The starting design was an 89-residue helical minibinder set against a bacterial nucleotidyltransferase family protein.

Target sequence: MITKQYVIKKLKEYKEVLKENFSIKQIGIFGSYAKDNFNDESDIDIYVEFDLDKISLDKYFALIEFLEKKFKRKVDIITKGGIQTIRIPEVKREIEESIKVL

Starting binder sequence: SEREEIHRIFQEAVRAAIERLKELIPGISDEELAEYERELENAAVEFVDDYMKYNKAYGLIETLEELREAADELMDHVIIDILYRYKKR

The predicted pose of the binder on its target:
Amino acid sequence: MITKQYVIKKLKEYKEVLKENFSIKQIGIFGSYAKDNFNDESDIDIYVEFDLDKISLDKYFALIEFLEKKFKRKVDIITKGGIQTIRIPEVKREIEESIKVL
Amino acid sequence: SEREEIHRIFQEAVRAAIERLKELIPGISDEELAEYERELENAAVEFVDDYMKYNKAYGLIETLEELREAADELMDHVIIDILYRYKKR
Repeated sequence: MITKQYVIKKLKEYKEVLKENFSIKQIGIFGSYAKDNFNDESDIDIYVEFDLDKISLDKYFALIEFLEKKFKRKVDIITKGGIQTIRIPEVKREIEESIKVL
Repeated sequence: SEREEIHRIFQEAVRAAIERLKELIPGISDEELAEYERELENAAVEFVDDYMKYNKAYGLIETLEELREAADELMDHVIIDILYRYKKR
């Protein structure tokens, strides 16, 4: 079973690769793993702040592939910009409150 | 896969938008073009991020054809805003 501690540990371990290869300024978790409400089938919800001067569609999708290969689990990403586009205030607030930046 | 189709749709839309921008501003500098390219890419990433995370729960886009239309519309809006700012310089 993949734990919150394991996810955090691995994301910290990958921090330099994430910065250099995927143009990430900040990374964190949100959703079920951040709230300690996960099971063996839970997706891993990852918060990302990209360097907007260097981000691309290719890097966005490659990041998802990289993380899914490392965790062997489905990974869902939300970006700092993507949070700002959420039209339902309750959903936006819930996500913002759950984010744990590493 | 669906993820690969989404990636391709927006890649194509951004590439087409960049080419259209070059046609609409034929003397554009490399520096200006790079800034506008970043705007097009950022808009695409933001839209895709929202679509992939929330569209199944809350969205109005049900088919890849509709998604392609949305991608083209998004690019058109960004281009129009770019042209407005460029012509005001």

All structures and binding effects here were computed and would still need testing at the bench.

The binder's second helix supplied most of the interface. Its A44, V45, V48 and M52 covered a hydrophobic patch formed by target L57, Y60 and F61, while its D49 and K53 met the target strand running from D76 to T79. Binder Y54 and Y58 rested among target I86, I88 and V91. The first helix lay alongside, adding polar links to target D58 and E68. Each trial was built on, and compared with, the best design so far, called the template.

## Trial 1: E46->W

Binder E46, which lay against target G81 and T85, became tryptophan. The resulting complex was predicted to hold together less tightly than the template's, and the mutation was dropped. W46 kept target G81 and reached L52 but left T85. A bulky ring may be a poor match for this glycine-lined spot.

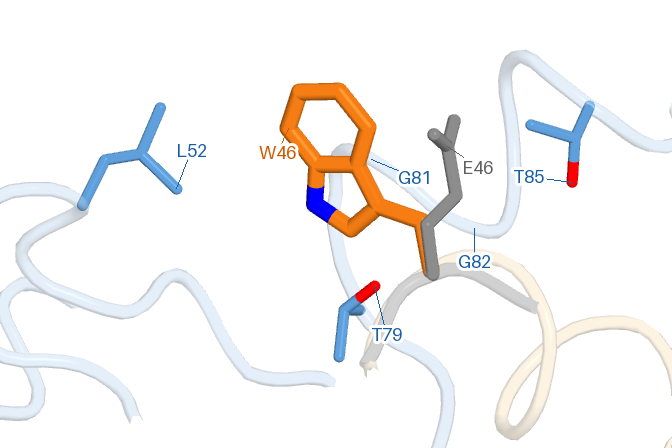
E46->W near target L52, T79, G81 and T85, with the old side chain gray, the new one orange and target residues blue. The close-ups each come from a single predicted structure, whose polar contacts are dashed; the text counts only contacts that most of the models share.

## Trial 2: N42->F and D50->Y

Binder N42, resting on target L52, became phenylalanine, and binder D50, just grazing target T85, became tyrosine. When it came to this pair, modelled binding got worse, so the template stood. F42 touched target L52 and I55, and Y50 covered T85 and I86. The added packing did not explain the loss, and neither mutation could be blamed alone.

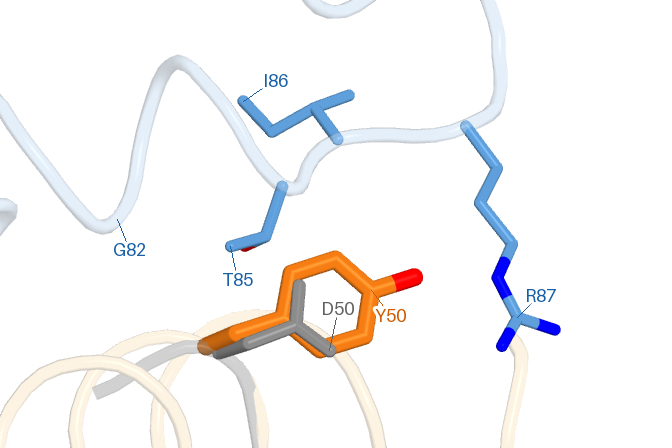
D50->Y beside target G82, T85, I86 and R87.

## Trial 3: V48->I

Isoleucine replaced binder V48, which sat against target Y60 and F61. The predicted call was a large reduction in binding, and valine stayed. The variant could not be placed reliably on the target, so its contacts were unknown. Possibly the space beside these rings was too tight for an extra carbon on a rigid, branched side chain.

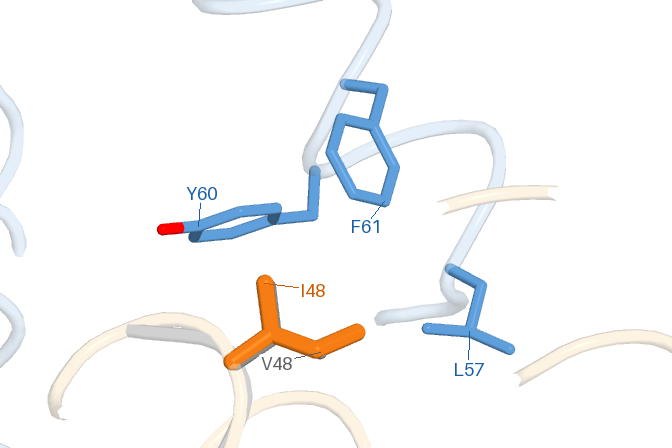
V48->I with target L57, Y60 and F61.

## Trial 4: E46->K

This mutation reversed the charge of binder E46, next to target G81 and T85. After E46->K, the binder was expected to bind more loosely, and the change was set aside. Lysine touched the same target residues, which suggested that its charge or greater length was the drawback.

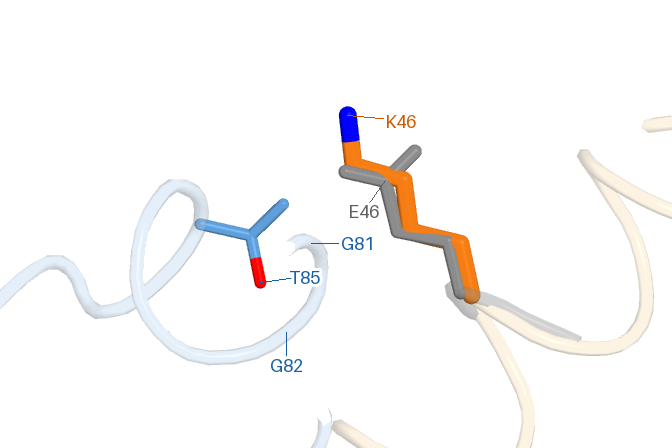
E46->K beside target G81, G82 and T85.

## Trial 5: R3->L and E46->D

Binder R3, which leaned on target F61 and formed a salt bridge with E68, became leucine. Binder E46, on target G81 and T85, became aspartate. The variant was predicted to bind far more weakly than the template and was not kept.

L3 only brushed target F61 and I64, and D46 made faint contact with T79, G81 and G82. Losing the salt bridge was a plausible cause, though this trial could not separate the mutations.

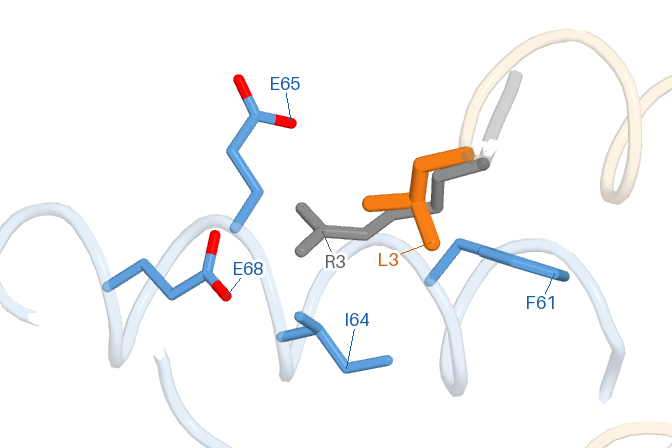
R3->L near target F61, I64, E65 and E68.

## Trial 6: Q11->K and D49->S

Binder Q11, hydrogen bonded to target D58, became lysine. Binder D49, which contacted target I78 and hydrogen bonded to Y60 and T79, became serine. The modelled complex was tighter than the template's, and both mutations were carried forward.

K11 formed a salt bridge with target D58 and lay along L57. S49 still touched target Y60 and I78 but lacked the old hydrogen bonds, and binder E46 slipped off target T85. The gain may have come from the new charge pair, from no longer burying a carboxylate beside hydrophobic residues, or from both.

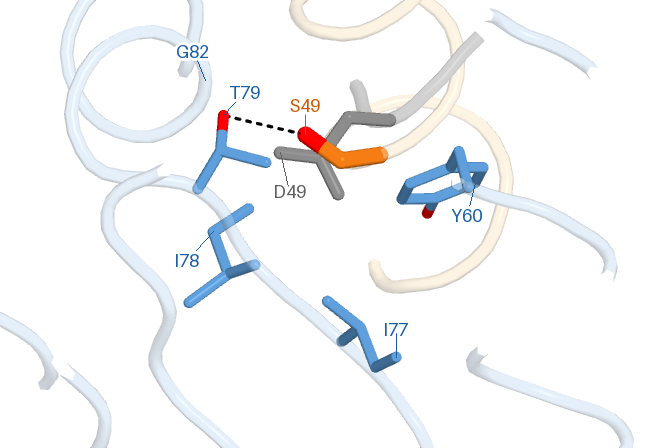
D49->S among target Y60, I77, I78 and T79.

## Trial 7: V48->D

Aspartate replaced binder V48 against target Y60 and F61. With V48->D, predicted binding got worse, and the template was retained. D48 stayed on both rings and hydrogen bonded to Y60. The first helix gained contacts, but binder S49 lost target Y60 and binder M52 lost target F61. The hydrogen bond probably could not repay the cost of stripping water from a charge in this patch.

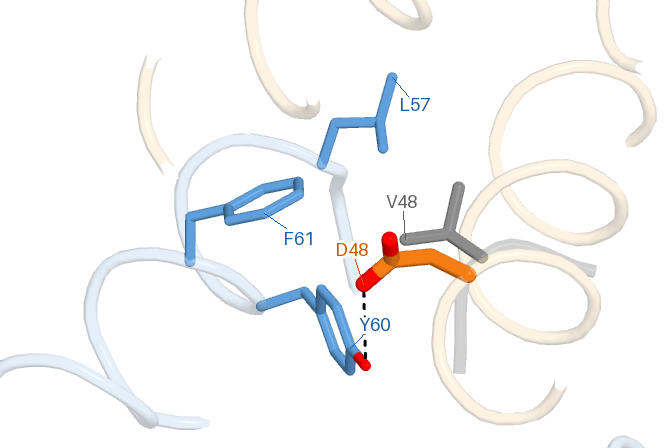
V48->D with target L57, Y60 and F61.

## Trial 8: A44->M and Y58->H

Binder A44, on target L57, became methionine, and binder Y58, on target I88 and V91, became histidine. The prediction was reduced binding, so neither was kept. M44 still met target L57, while H58 held I88 but lost V91. Among other shifts, target F61 gained binder F10 and lost binder M52. Either the smaller, more polar ring or crowding by methionine could have been responsible.

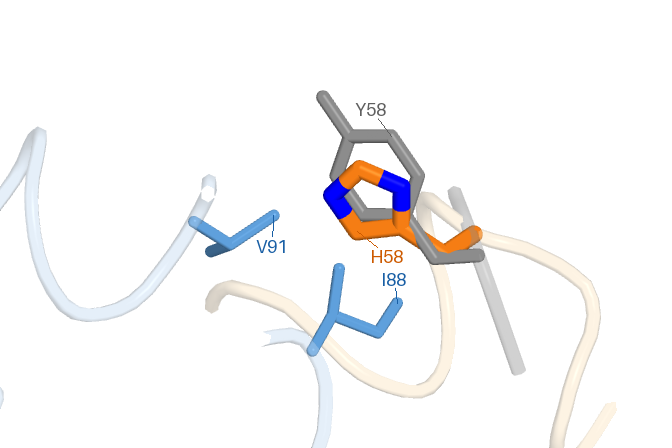
Y58->H beside target I88 and V91.

## Trial 9: R3->L and M52->F

Leucine replaced binder R3, the partner of target F61 and E68, and phenylalanine replaced binder M52, which touched target F61 and I64. After these mutations, the binder was predicted to bind much more loosely, and both were discarded.

L3 and F52 each settled on target F61 and I64, with F52 also reaching Y60. However, the salt bridge to target E68 disappeared, as did the one from binder K53 to target D76. Both variants carrying R3->L fared very poorly, pointing to a role for arginine without isolating it.

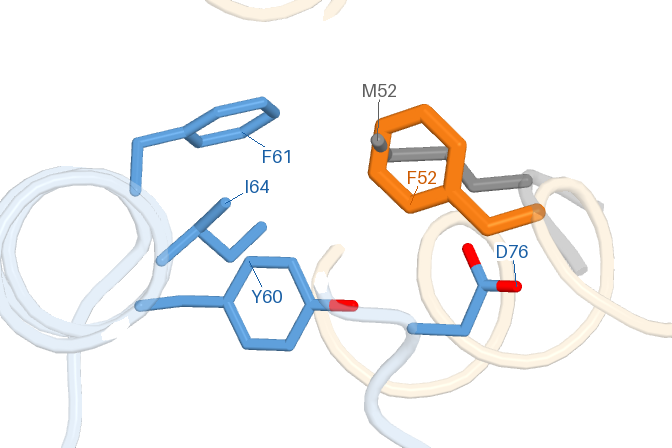
M52->F among target Y60, F61, I64 and D76.

## Trial 10: D50->Y and K53->Y

Tyrosines replaced binder D50, which touched target I86, and binder K53, which lay on target F30 and formed salt bridges with D45 and D76. The variant was expected to show stronger binding than the template and took its place.

Y50 spread over target G82, T85 and I86. Y53 gave up the salt bridges and nestled against target F30, I78 and I95, while binder Y54 left I95. Aromatic cover of this largely hydrophobic surface seemingly outweighed the lost charge pairs. D50->Y had also appeared in the unsuccessful trial 2, so its own share remained uncertain.

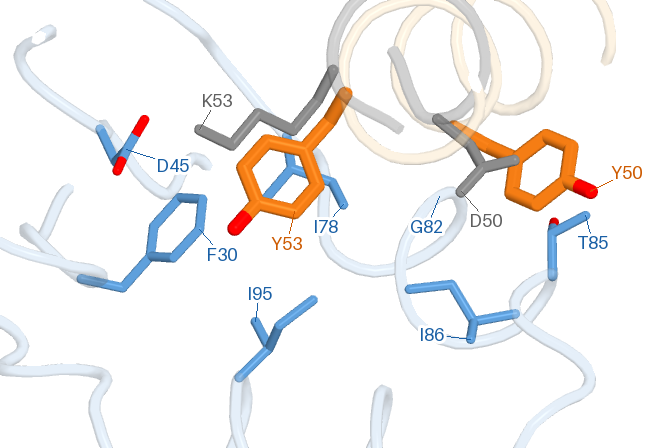
K53->Y and D50->Y with target F30, D45, I78, G82, T85, I86 and I95.

## Trial 11: A44->K and Y54->I

Binder A44, against target L57, became lysine, and binder Y54, against target I86 and V91, became isoleucine. The computed complex was far less tight than the template's, and the pair was rejected.

I54 kept target I86 but lost V91. K44 touched target L57, while binder F10 and K11 came away from it and K11 lost its salt bridge to target D58. The long lysine may have displaced the first helix, and the missing ring may have added to the damage.

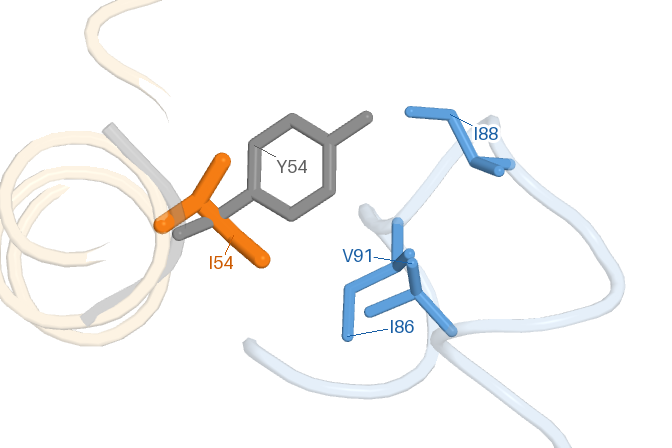
Y54->I near target I86, I88 and V91.

## Trial 12: E46->D

Binder E46, by now touching only target G81, was shortened to aspartate. For this mutation alone, predicted binding got better, and it entered the template.

D46 kept target G81 and added a hydrogen bond to T79, so the shorter side chain probably positioned its carboxylate more usefully. This cast further suspicion on R3->L in trial 5, although the neighbouring binder residues had changed since then.

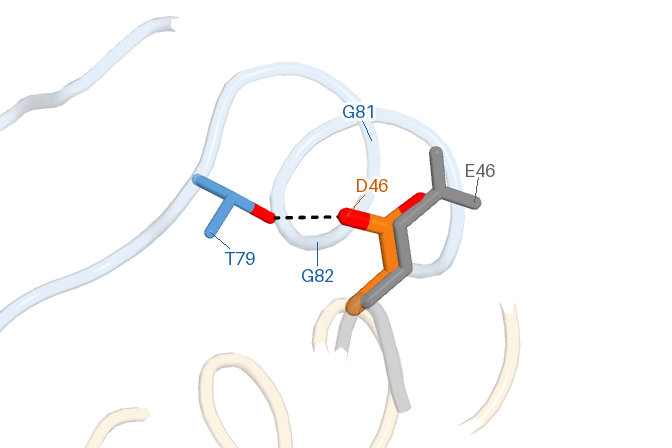
E46->D beside target T79, G81 and G82.

## Trial 13: V48->Y

Tyrosine replaced binder V48 on target Y60 and F61. The predicted call was sharply reduced binding, and valine remained. Y48 touched both rings, but binder M52, Y53 and Y54 lost target F61, D76 and I86 respectively. The large ring likely wedged that end of the helix away, consistent with the size limit suggested by isoleucine.

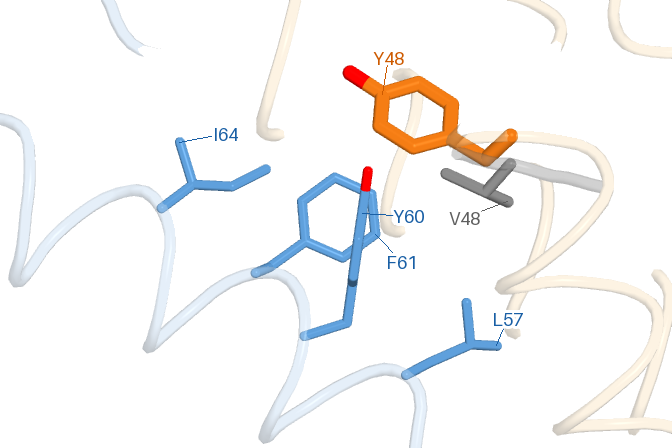
V48->Y with target L57, Y60, F61 and I64.

## Trial 14: A44->M and S49->A

Binder A44, on target L57, became methionine, and binder S49 became alanine. In this template the serine touched target Y60 and I78 and hydrogen bonded to the side chain and backbone of T79. After both mutations, the binder was expected to bind far more loosely, so the template stood.

M44 kept target L57, and A49 touched Y60 and T79 without hydrogen bonds. Binder Y50, M52 and Y53 also lost some packing. Removing the hydroxyl was a likely cost, but A44->M had now featured in two weaker predictions and may have contributed.

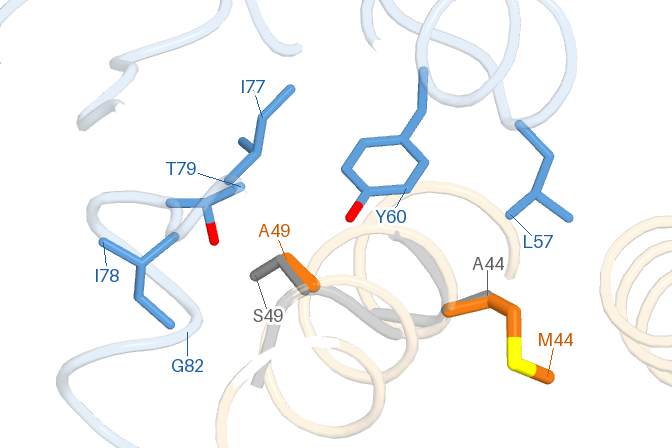
S49->A and A44->M with target L57, Y60, I78 and T79.

## Trial 15: N42->Q and I79->V

Binder N42, which rested on target L52 and hydrogen bonded to its backbone, became glutamine. Binder I79, in the third helix and without lasting target contact, became valine. The variant was predicted to bind on par with the template and was not adopted.

Q42 lost the hydrogen bond but touched target I55 as well as L52, perhaps an even trade. Binder E41 and S49 lost their packing against target L57 and T79 respectively.

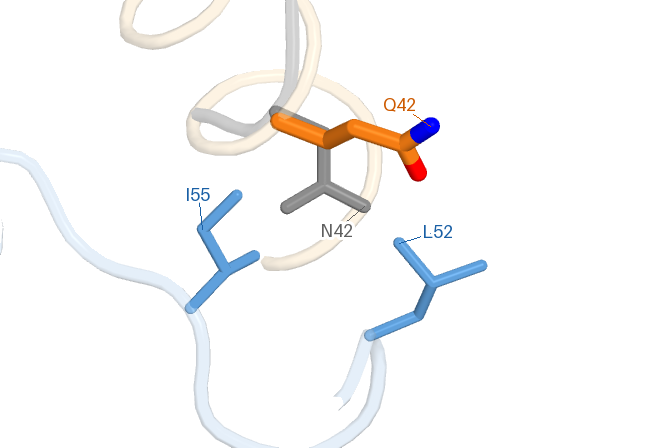
N42->Q beside target L52 and I55.

## Trial 16: I6->T and V48->A

Binder I6, which skimmed target F61, became threonine, and binder V48, on target Y60 and F61, became alanine. The modelled complex was about as tight as the template's, and the template stayed.

A48 kept only target F61, while T6 closed onto that ring and binder F47 reached target T85. Position 48 seemed to tolerate shrinking better than growth or charge, although T6 may have compensated.

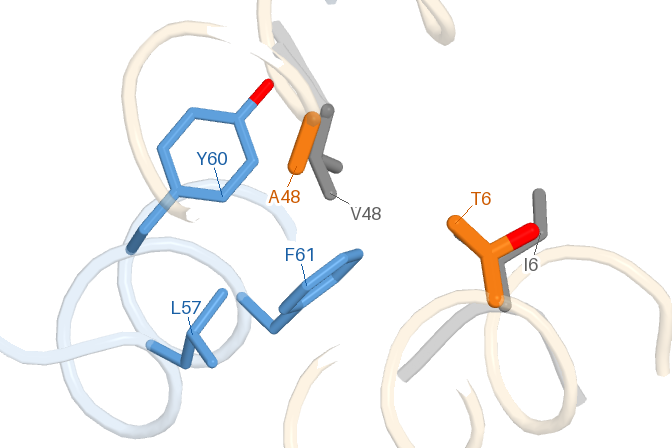
V48->A and I6->T with target L57, Y60 and F61.

## Trial 17: I79->V

Binder I79, away from the interface, was changed to valine on its own. Predicted binding stayed about where it was, and the template was unchanged. V79 likewise made no lasting target contact, the probable reason it mattered little. Binder E41 again eased off target L57 at no evident cost.

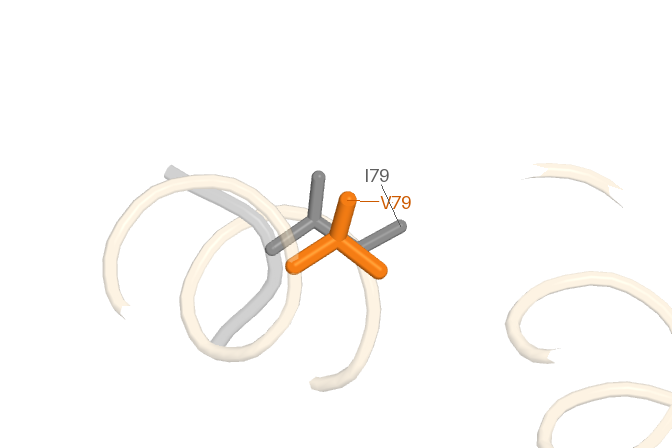
I79->V, with no target residue near enough to be drawn.

## Trial 18: E4->A and N42->Q

Binder E4, which had no stable target partner, became alanine, and binder N42, bonded to the backbone of target L52, became glutamine. The prediction was essentially no change in binding, and neither was kept. A4 stayed clear of the target, and Q42 again touched target L52 and I55. Either amide appeared adequate at this edge.

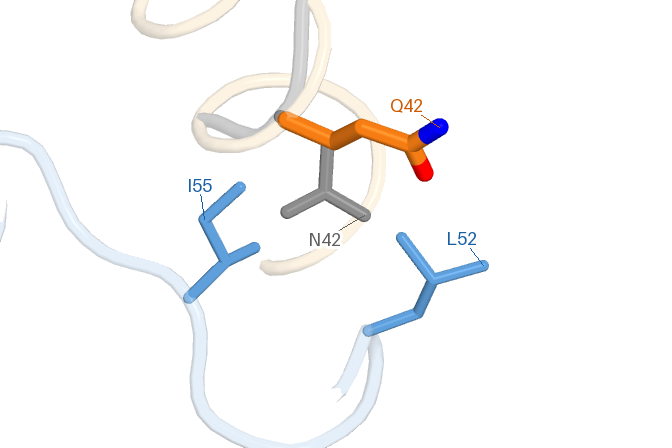
N42->Q with target L52 and I55.

## Trial 19: E4->A and R38->A

Alanines replaced binder E4, off the interface, and binder R38, which lay against target D53. After these mutations, the binder was expected to bind much as before, and the template was retained. A38 only grazed target L52 and D53, and A4 made no lasting contact. The arginine had formed no salt bridge with D53, which may explain why it was dispensable.

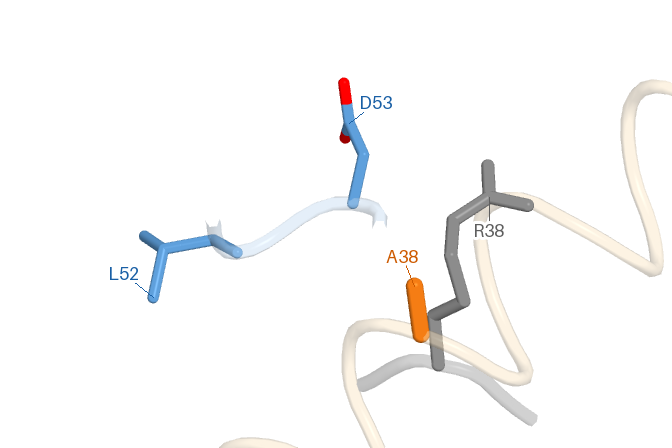
R38->A near target L52 and D53.

## The final design and what the target favors

The best design was the template established in trial 12, carrying Q11->K, E46->D, D49->S, D50->Y and K53->Y. It was predicted to bind far better than the start, with a confidently modelled interface. In it, binder K56 formed salt bridges with target D43 and D76, so D76 still had a positive partner after the loss of K53.

Final binder sequence: SEREEIHRIFKEAVRAAIERLKELIPGISDEELAEYERELENAAVDFVSYYMYYNKAYGLIETLEELREAADELMDHVIIDILYRYKKR

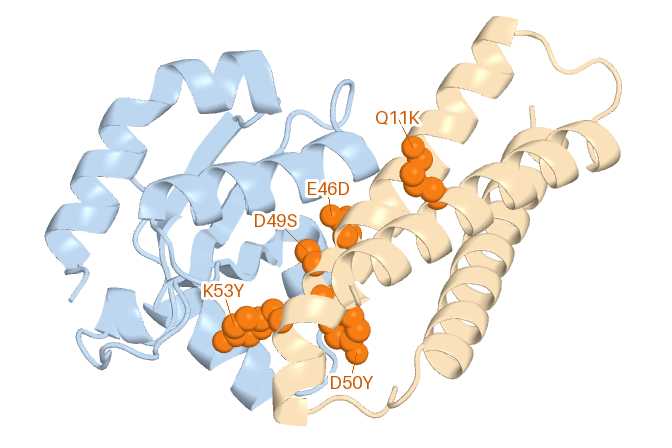
The whole final complex, with the target pale blue, the binder pale orange and side chains that differ from the start as orange spheres.

The predictions favored small, uncharged binder residues facing target L57, Y60 and F61: alanine at 44 and valine at 48, supported by V45 and M52. Alanine at 48 was tolerated alongside I6->T. Near target T79 they favored short hydrogen-bonding side chains, binder D46 and S49. Large rings suited the surface made by target F30, I78, I86, V91 and I95, which was covered by binder tyrosines at 50, 53, 54 and 58. Positive residues at binder 3, 11 and 56 matched the surrounding target acids. Several of these preferences rested on paired mutations or on modelled contacts alone.

The predictions argued against extra bulk or negative charge at binder 48, and against tryptophan or lysine at 46. With less certainty, they disfavored lengthening A44, removing the R3 charge or the S49 hydroxyl, and shrinking Y54 or Y58. Binder positions 4, 38 and 79 accepted the substitutions tried, and 42 accepted glutamine. Added contacts alone were a poor guide, since a side chain that gained a neighbour often came with losses elsewhere along the interface.